# Designing a minibinder for a Bacteroidales 3'-5' exonuclease

Target, a 3'-5' exonuclease from Bacteroidales: MNTEYAHTITKEEVEELPMEKFEGRIFVLTNEKEANRAVDYLERYPVLGFDTETRPNFRRGKRNKIALVQLSTEDTCFLFRLNRMGFPASLKKLLGNADVKKVGLSLRDDFGAIRKRTEIEPENFLDLQPYVGQFGIEAASLQKIYAILFQKKISKGQRLSNWEAEILTEPQQRYAALDAWACLHIYKQLNNQTTDELS

Starting binder: DKKKKKEKELEKLLEILEDILDDFVELVKEFVEPPKKKPGGKVSPKEVKQFIPQVQNYPVYFVQLIEEIIKVLNQ

Computed backbone of the complex, before any changes:
Amino acid sequence: MNTEYAHTITKEEVEELPMEKFEGRIFVLTNEKEANRAVDYLERYPVLGFDTETRPNFRRGKRNKIALVQLSTEDTCFLFRLNRMGFPASLKKLLGNADVKKVGLSLRDDFGAIRKRTEIEPENFLDLQPYVGQFGIEAASLQKIYAILFQKKISKGQRLSNWEAEILTEPQQRYAALDAWACLHIYKQLNNQTTDELS
Amino acid sequence: DKKKKKEKELEKLLEILEDILDDFVELVKEFVEPPKKKPGGKVSPKEVKQFIPQVQNYPVYFVQLIEEIIKVLNQ
Repeated sequence: MNTEYAHTITKEEVEELPMEKFEGRIFVLTNEKEANRAVDYLERYPVLGFDTETRPNFRRGKRNKIALVQLSTEDTCFLFRLNRMGFPASLKKLLGNADVKKVGLSLRDDFGAIRKRTEIEPENFLDLQPYVGQFGIEAASLQKIYAILFQKKISKGQRLSNWEAEILTEPQQRYAALDAWACLHIYKQLNNQTTDELS
Repeated sequence: DKKKKKEKELEKLLEILEDILDDFVELVKEFVEPPKKKPGGKVSPKEVKQFIPQVQNYPVYFVQLIEEIIKVLNQ
């Protein structure tokens, strides 16, 4: 019974917390051959963290296509650059692989964004948004959920950066990887509390 | 009706603008609050080179949002 988390947290409380950092390995993938090798590695994991990034454009009718898919293990994150290689068939296969759980936040938006590039039949995705509610967490954003669970804040500094840049900067890579990994980290924290009860 | 729909659309655009302003301020705060106990307090060329690309798009986003607000006002 260590499932009593705060229901909410204020923006001011989050601001005072120490910054979280992703310390794992990051691989930036720009062609189908690299993507195939990454999927071969990733599909052996039972659970992955998932996120996407799009270059912002706030003009109506001018929204950009998804530029990045992130898939993370606990110590390694793969950044699939879709603006460089399109949407690899191997990546579609992984997203449709029922044996591999993908954990993300607000997945409806991510699926909509992917479908502007290609059809997908997602399998075994878990959206943290409704999932965290069973633990008494009423916060909606990744930053607040993470702060409640780990007493650390996640930077938003790269959120609106150019995800279509020729070279992703180190801060961009770390930010994108952190968001995907954080979803996995949240899931594992919460799932460890319920796994024995489901069996 | 159309007047209420227009007001709701403007409110949404203003919320987006506020969200972007918050992100911009947070980005600047992270830059001006260096790692604790950094000698000299000077900003390195590497830090500047990494920071400018982070902030340079924000003026473009603000203009885009103002243009969208103007379009809604002219409906």

All structures and binding outcomes here are computational predictions, and none has been measured.

## 1. What does E to D at position 68 do?

Prediction: The swap is very damaging. In the binder's second helix, E68 lies against target R59 and R60, forming a salt bridge and a backbone hydrogen bond with R60. Aspartate keeps the hydrogen bond but loses the salt bridge and R59, probably because it is shorter.

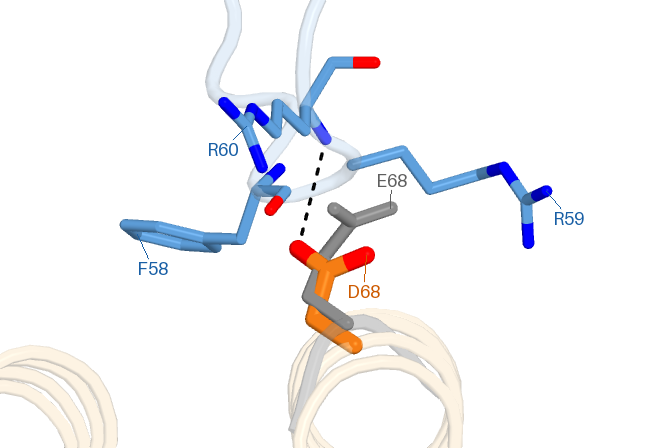
E to D at position 68 near target F58, R59 and R60, with the old side chain gray, the new one orange and target residues blue. Here and below, any dashes link polar atoms that lie close in one sampled model; the text counts only contacts that most of the models share.

## 2. How does Q to E at position 64 fare?

Prediction: This variant is damaging. Binder Q64 rests against target N57, F58 and R59 and hydrogen-bonds to the F58 backbone. Glutamate keeps that bond and pairs with R59 but loses N57, while binder D23 gains contact with target K156. An extra salt bridge need not improve an interface.

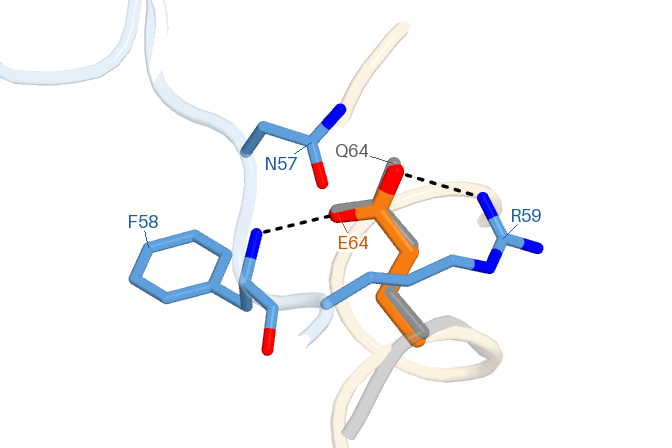
Q to E at position 64, with target N57, F58 and R59.

## 3. What follows from Y to D at position 61?

Prediction: The swap is severely damaging, and the binder cannot be placed reliably. Its Y61, in the second helix, contacts target P56, F58 and L160 and hydrogen-bonds to the L160 backbone. A small, charged group likely suits this hydrophobic patch poorly.

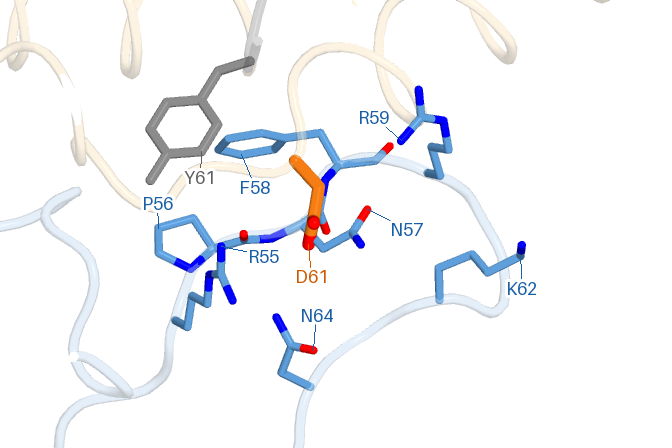
Y to D at position 61, overlaid on the earlier pose near target P56, N57, F58 and R59.

## 4. What about Y to P at position 58?

Prediction: Proline is highly damaging and leaves the binding arrangement uncertain. Binder Y58 leans on target L160. Losing its ring probably removes that cover, and proline may also distort the second helix.

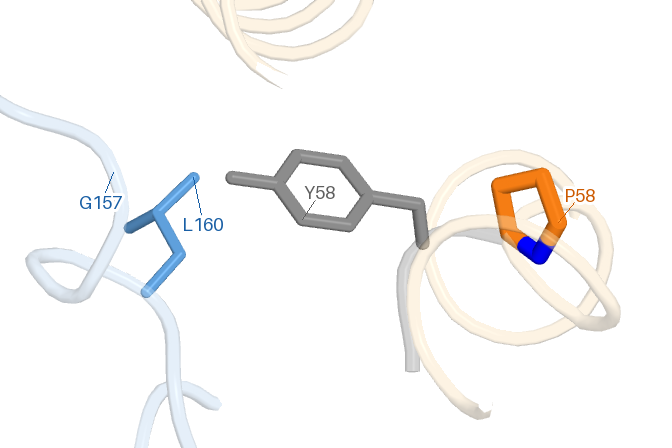
Y to P at position 58, overlaid on the earlier pose with target G157 and L160.

## 5. How does Y to N at position 61 compare?

Prediction: Asparagine is very damaging too, with no dependable model of the complex. Since it is neutral, aspartate's charge cannot be the whole story. Both swaps remove the ring that meets target P56, F58 and L160, the likelier cause.

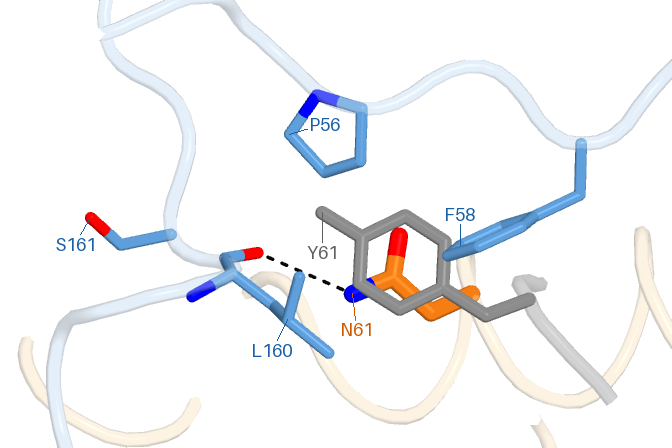
Y to N at position 61, with target P56, F58, L160 and S161.

## 6. What does Y to N at position 58 do?

Prediction: This swap does heavy damage, again leaving the binder's placement unresolved. Asparagine lacks proline's backbone constraint, so the two variants together suggest that tyrosine's broad contact with target L160 matters.

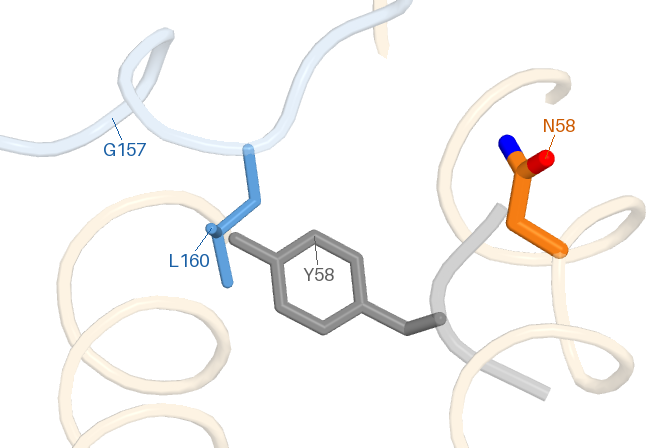
Y to N at position 58, overlaid on the earlier pose with target G157 and L160.

## 7. What comes of D to E at position 22?

Prediction: The swap is tolerated, with essentially no change. Both acids reach from the binder's first helix to form a salt bridge with target K11, whose flexible side chain probably accommodates either length. The starting binder remains the best design so far.

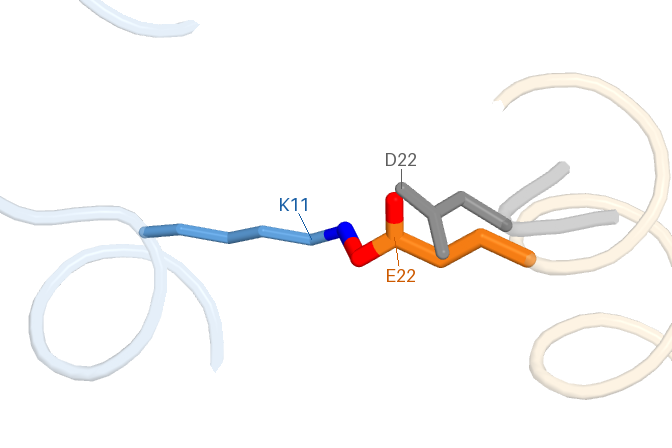
D to E at position 22, with target K11.

## 8. And E to D at position 30?

Prediction: This variant is tolerated and performs about the same. Binder E30, in the first helix, touches target M19 and hydrogen-bonds to S155, whereas aspartate makes no lasting contact. Those interactions appear dispensable, though the swap is not kept.

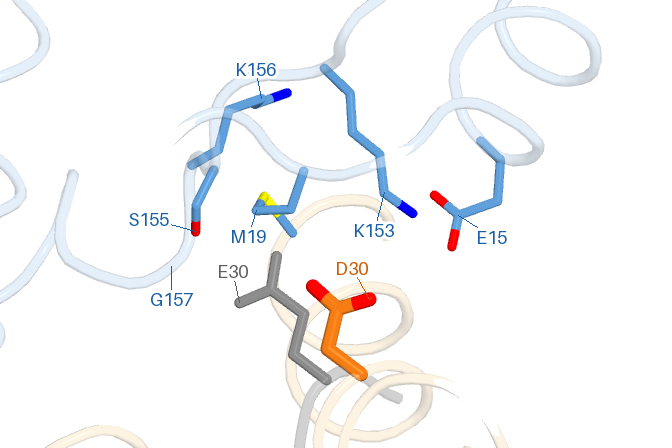
E to D at position 30, with target residues including M19, S155, K156 and G157.

## 9. How does I to F at position 66 fare?

Prediction: The swap is advantageous and is carried forward in the best design so far. Neither side chain at this second-helix position has a stable target contact.

Elsewhere, binder E26 now meets target K156, and binder E30 hydrogen-bonds to the backbone of K156 and G157. Binder Q54 and L65 lose their packing against target Q158 and F58, respectively. The larger ring may shift the binder's helices, but the contacts do not establish why it helps.

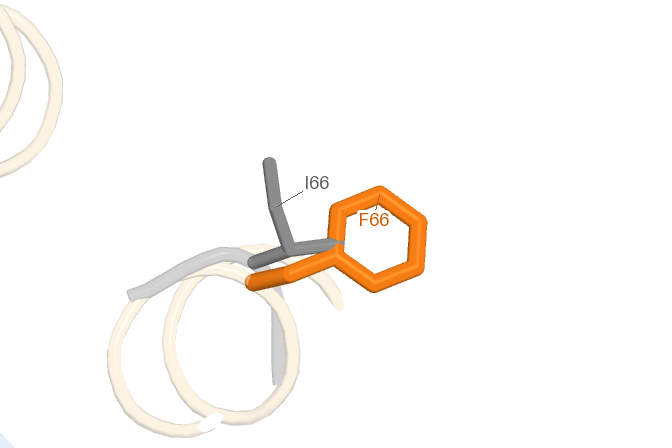
I to F at position 66, with no target residue near enough to draw.

## 10. What does N to Q at position 57 do?

Prediction: Glutamine is tolerated without a clear gain and is not adopted. Binder N57 only grazes target L160, S161 and N162, and the longer amide brushes R55 and N162. Such light contact probably contributes little either way.

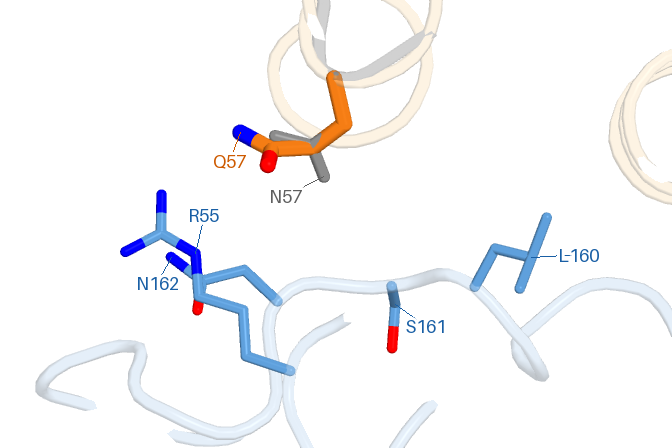
N to Q at binder position 57, with target R55, L160, S161 and N162.

## 11. What follows from I to Y at position 20?

Prediction: The variant is strongly damaging, and no trustworthy binding mode emerges. Binder I20 projects from the first helix against target F58 and L160. Tyrosine's bulk and polar hydroxyl may not fit where the compact, hydrophobic isoleucine does.

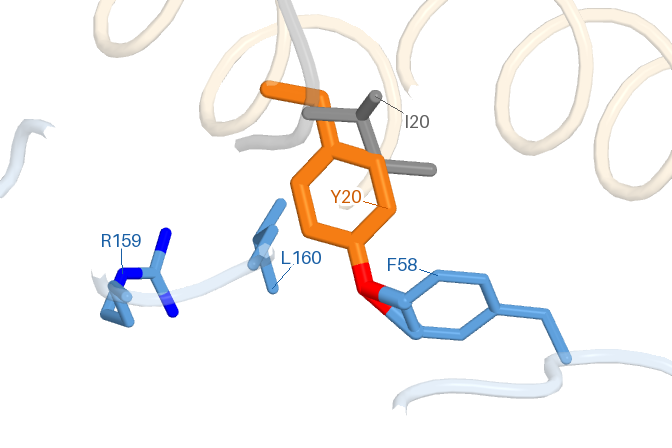
I to Y at position 20, with target F58, R159 and L160.

## 12. What about Q to H at position 50?

Prediction: Histidine is tolerated, making little difference, and is not kept. Binder Q50, in the second helix, touches target T169 and P171, while histidine retains only T169. The P171 contact seems to be expendable.

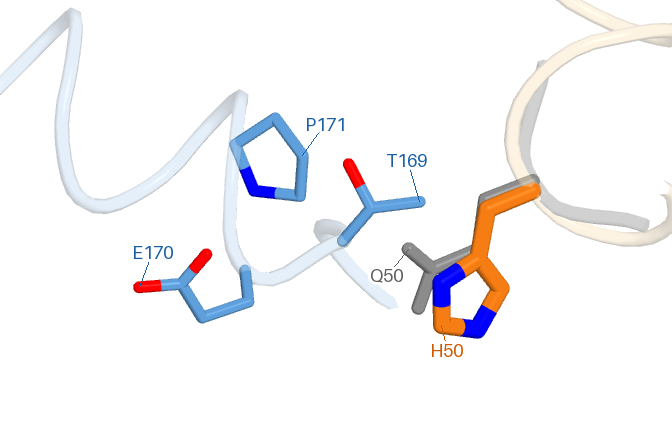
Q to H at position 50, with target T169, E170 and P171.

## 13. How does Q to W at position 64 compare?

Prediction: Tryptophan is severely damaging and leaves the complex ill-defined. It probably crowds the target's N57 to R59 loop and disrupts binder Q64's hydrogen bond to the F58 backbone. Together with the glutamate variant, this suggests a preference for a slender, neutral amide.

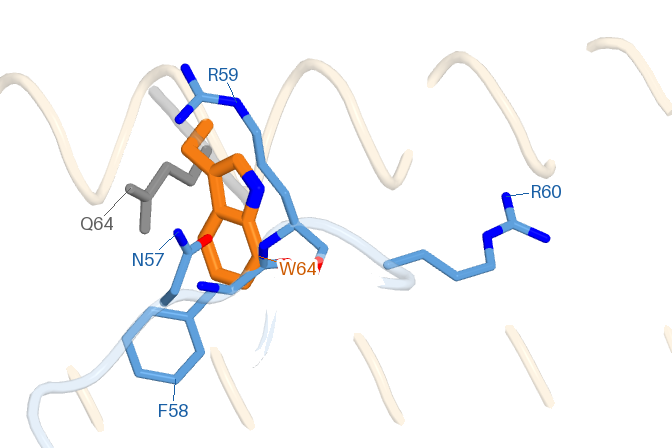
Q to W at position 64, overlaid on the earlier pose with target N57, F58, R59 and R60.

## 14. What comes of Q to E at position 54?

Prediction: The swap is tolerated, with no real change. In the best design so far, binder Q54 hydrogen-bonds to target Q158, whereas glutamate rests against S161. That bond appears unnecessary, but the trade brings no benefit and glutamine stays.

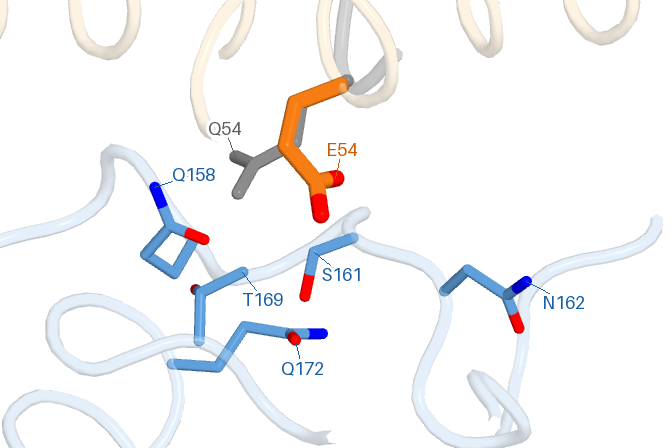
Q to E at position 54, with target residues including Q158, S161 and N162.

## 15. What does E to Q at position 26 do?

Prediction: This variant is tolerated, about level with the best design so far, and is not retained. Binder E26 touches target K156 but sits near the like-charged target E15. Glutamine removes that pairing and keeps the contact, perhaps giving up attraction to the lysine in exchange.

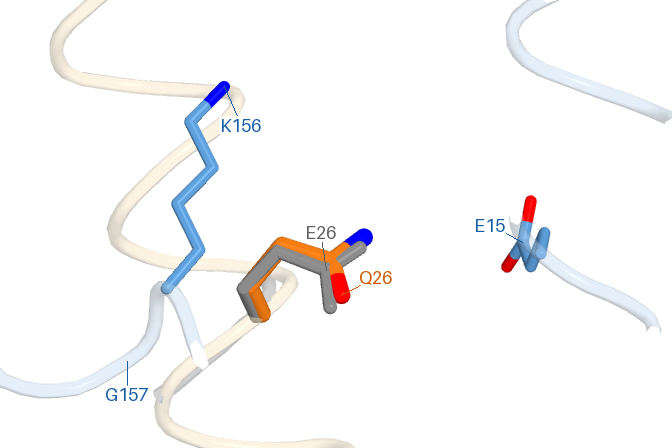
E to Q at position 26, with target E15, K156 and G157.

## 16. How does E to D at position 68 fare with F66 present?

Prediction: It is damaging here as well, though less sharply. Aspartate now keeps contact with target R59 and R60 and the backbone hydrogen bond, yet again loses the R60 salt bridge. Binder K29 also loses its salt bridge to target E15. Both variants point to glutamate's reach being important.

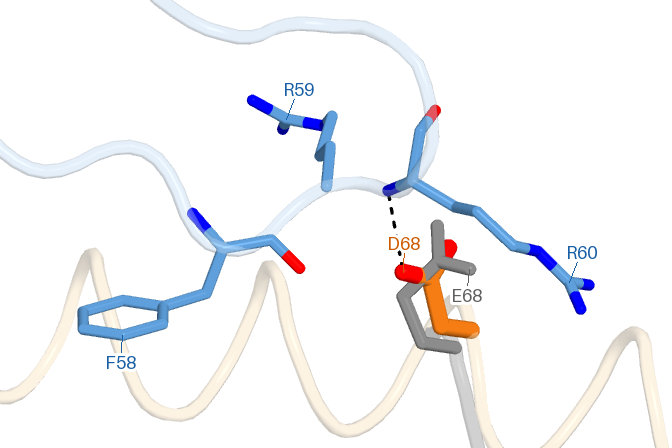
E to D at position 68, with target F58, R59 and R60.

## 17. What follows from D to T at position 23?

Prediction: Threonine is advantageous and joins F66 in the best design so far. Binder D23, in the first helix, forms salt bridges with target K156 and R159 and touches L160. Threonine hydrogen-bonds to R159 and keeps the L160 contact, while binder E9 and D19 gain salt bridges to target R60 and R159, respectively. A neutral, methyl-bearing side chain may sit more comfortably beside leucine, leaving D19 to pair with the arginine.

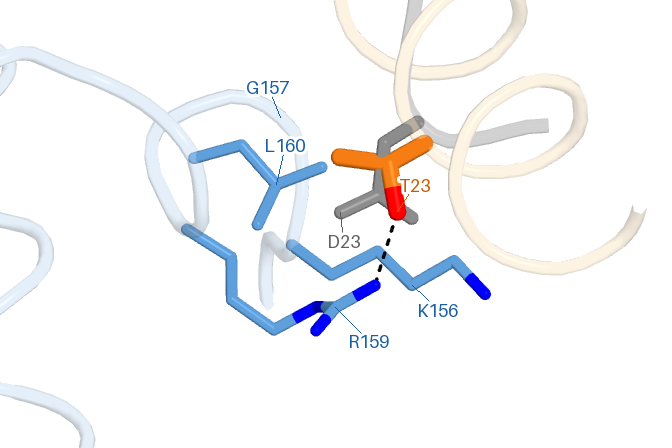
D to T at position 23, with target K156, G157, R159 and L160.

## 18. What about L to F at position 27?

Prediction: The swap is tolerated but offers no clear advantage, so leucine stays. Binder L27 lies against target G157, and phenylalanine also reaches Q158. Meanwhile, binder Q54 trades its hydrogen bond with Q158 for contact with target S161, and binder K29 loses its salt bridge to target E15. The gains and losses may cancel.

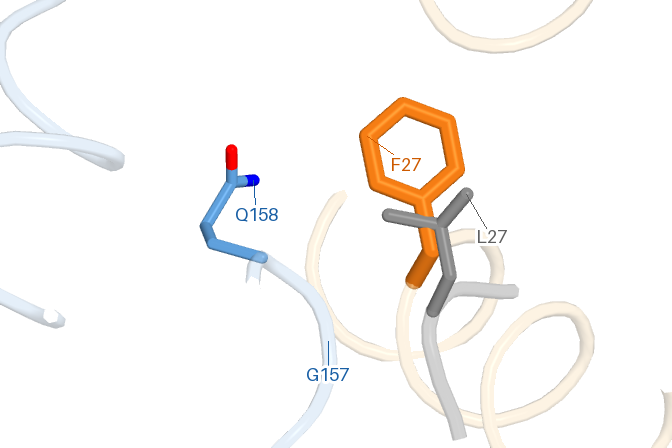
L to F at position 27, with target G157 and Q158.

## What does this target want from a binder?

The best design overall carries I to F at position 66 and D to T at position 23. It is predicted to be far better than the start, with a confidently modelled interface.

Final binder: DKKKKKEKELEKLLEILEDILDTFVELVKEFVEPPKKKPGGKVSPKEVKQFIPQVQNYPVYFVQLFEEIIKVLNQ

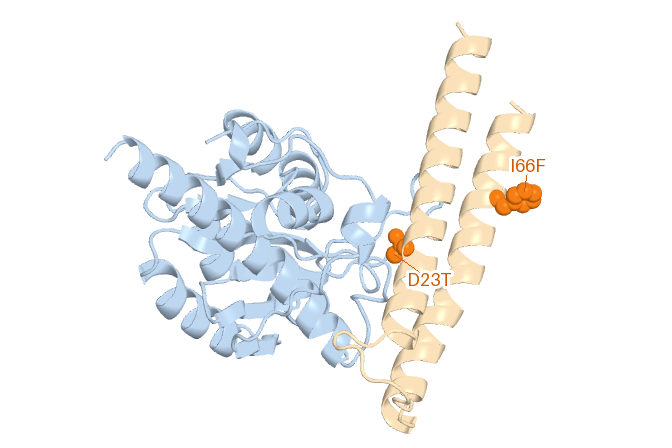
The final complex, with the target pale blue, the binder pale orange and the changed side chains as orange spheres.

The predictions favor hydrophobic cover for two target loops, centered on F58 and L160. The binder supplies it with tyrosine rings at 58 and 61 and a compact isoleucine at 20. Beside these, they favor neutral Q64 bonding to the target's F58 backbone, and E68, long enough to pair with target R60. Threonine is preferred to aspartate at 23, next to target R159 and L160, and phenylalanine helps at 66 without touching the target.

Binder positions 22, 26, 27, 30, 50, 54 and 57 each accept the one swap tried. The predictions argue against small polar residues at 58 or 61, proline at 58, bulky aromatics at 20 or 64, an acid at 64, and a shorter acid at 68.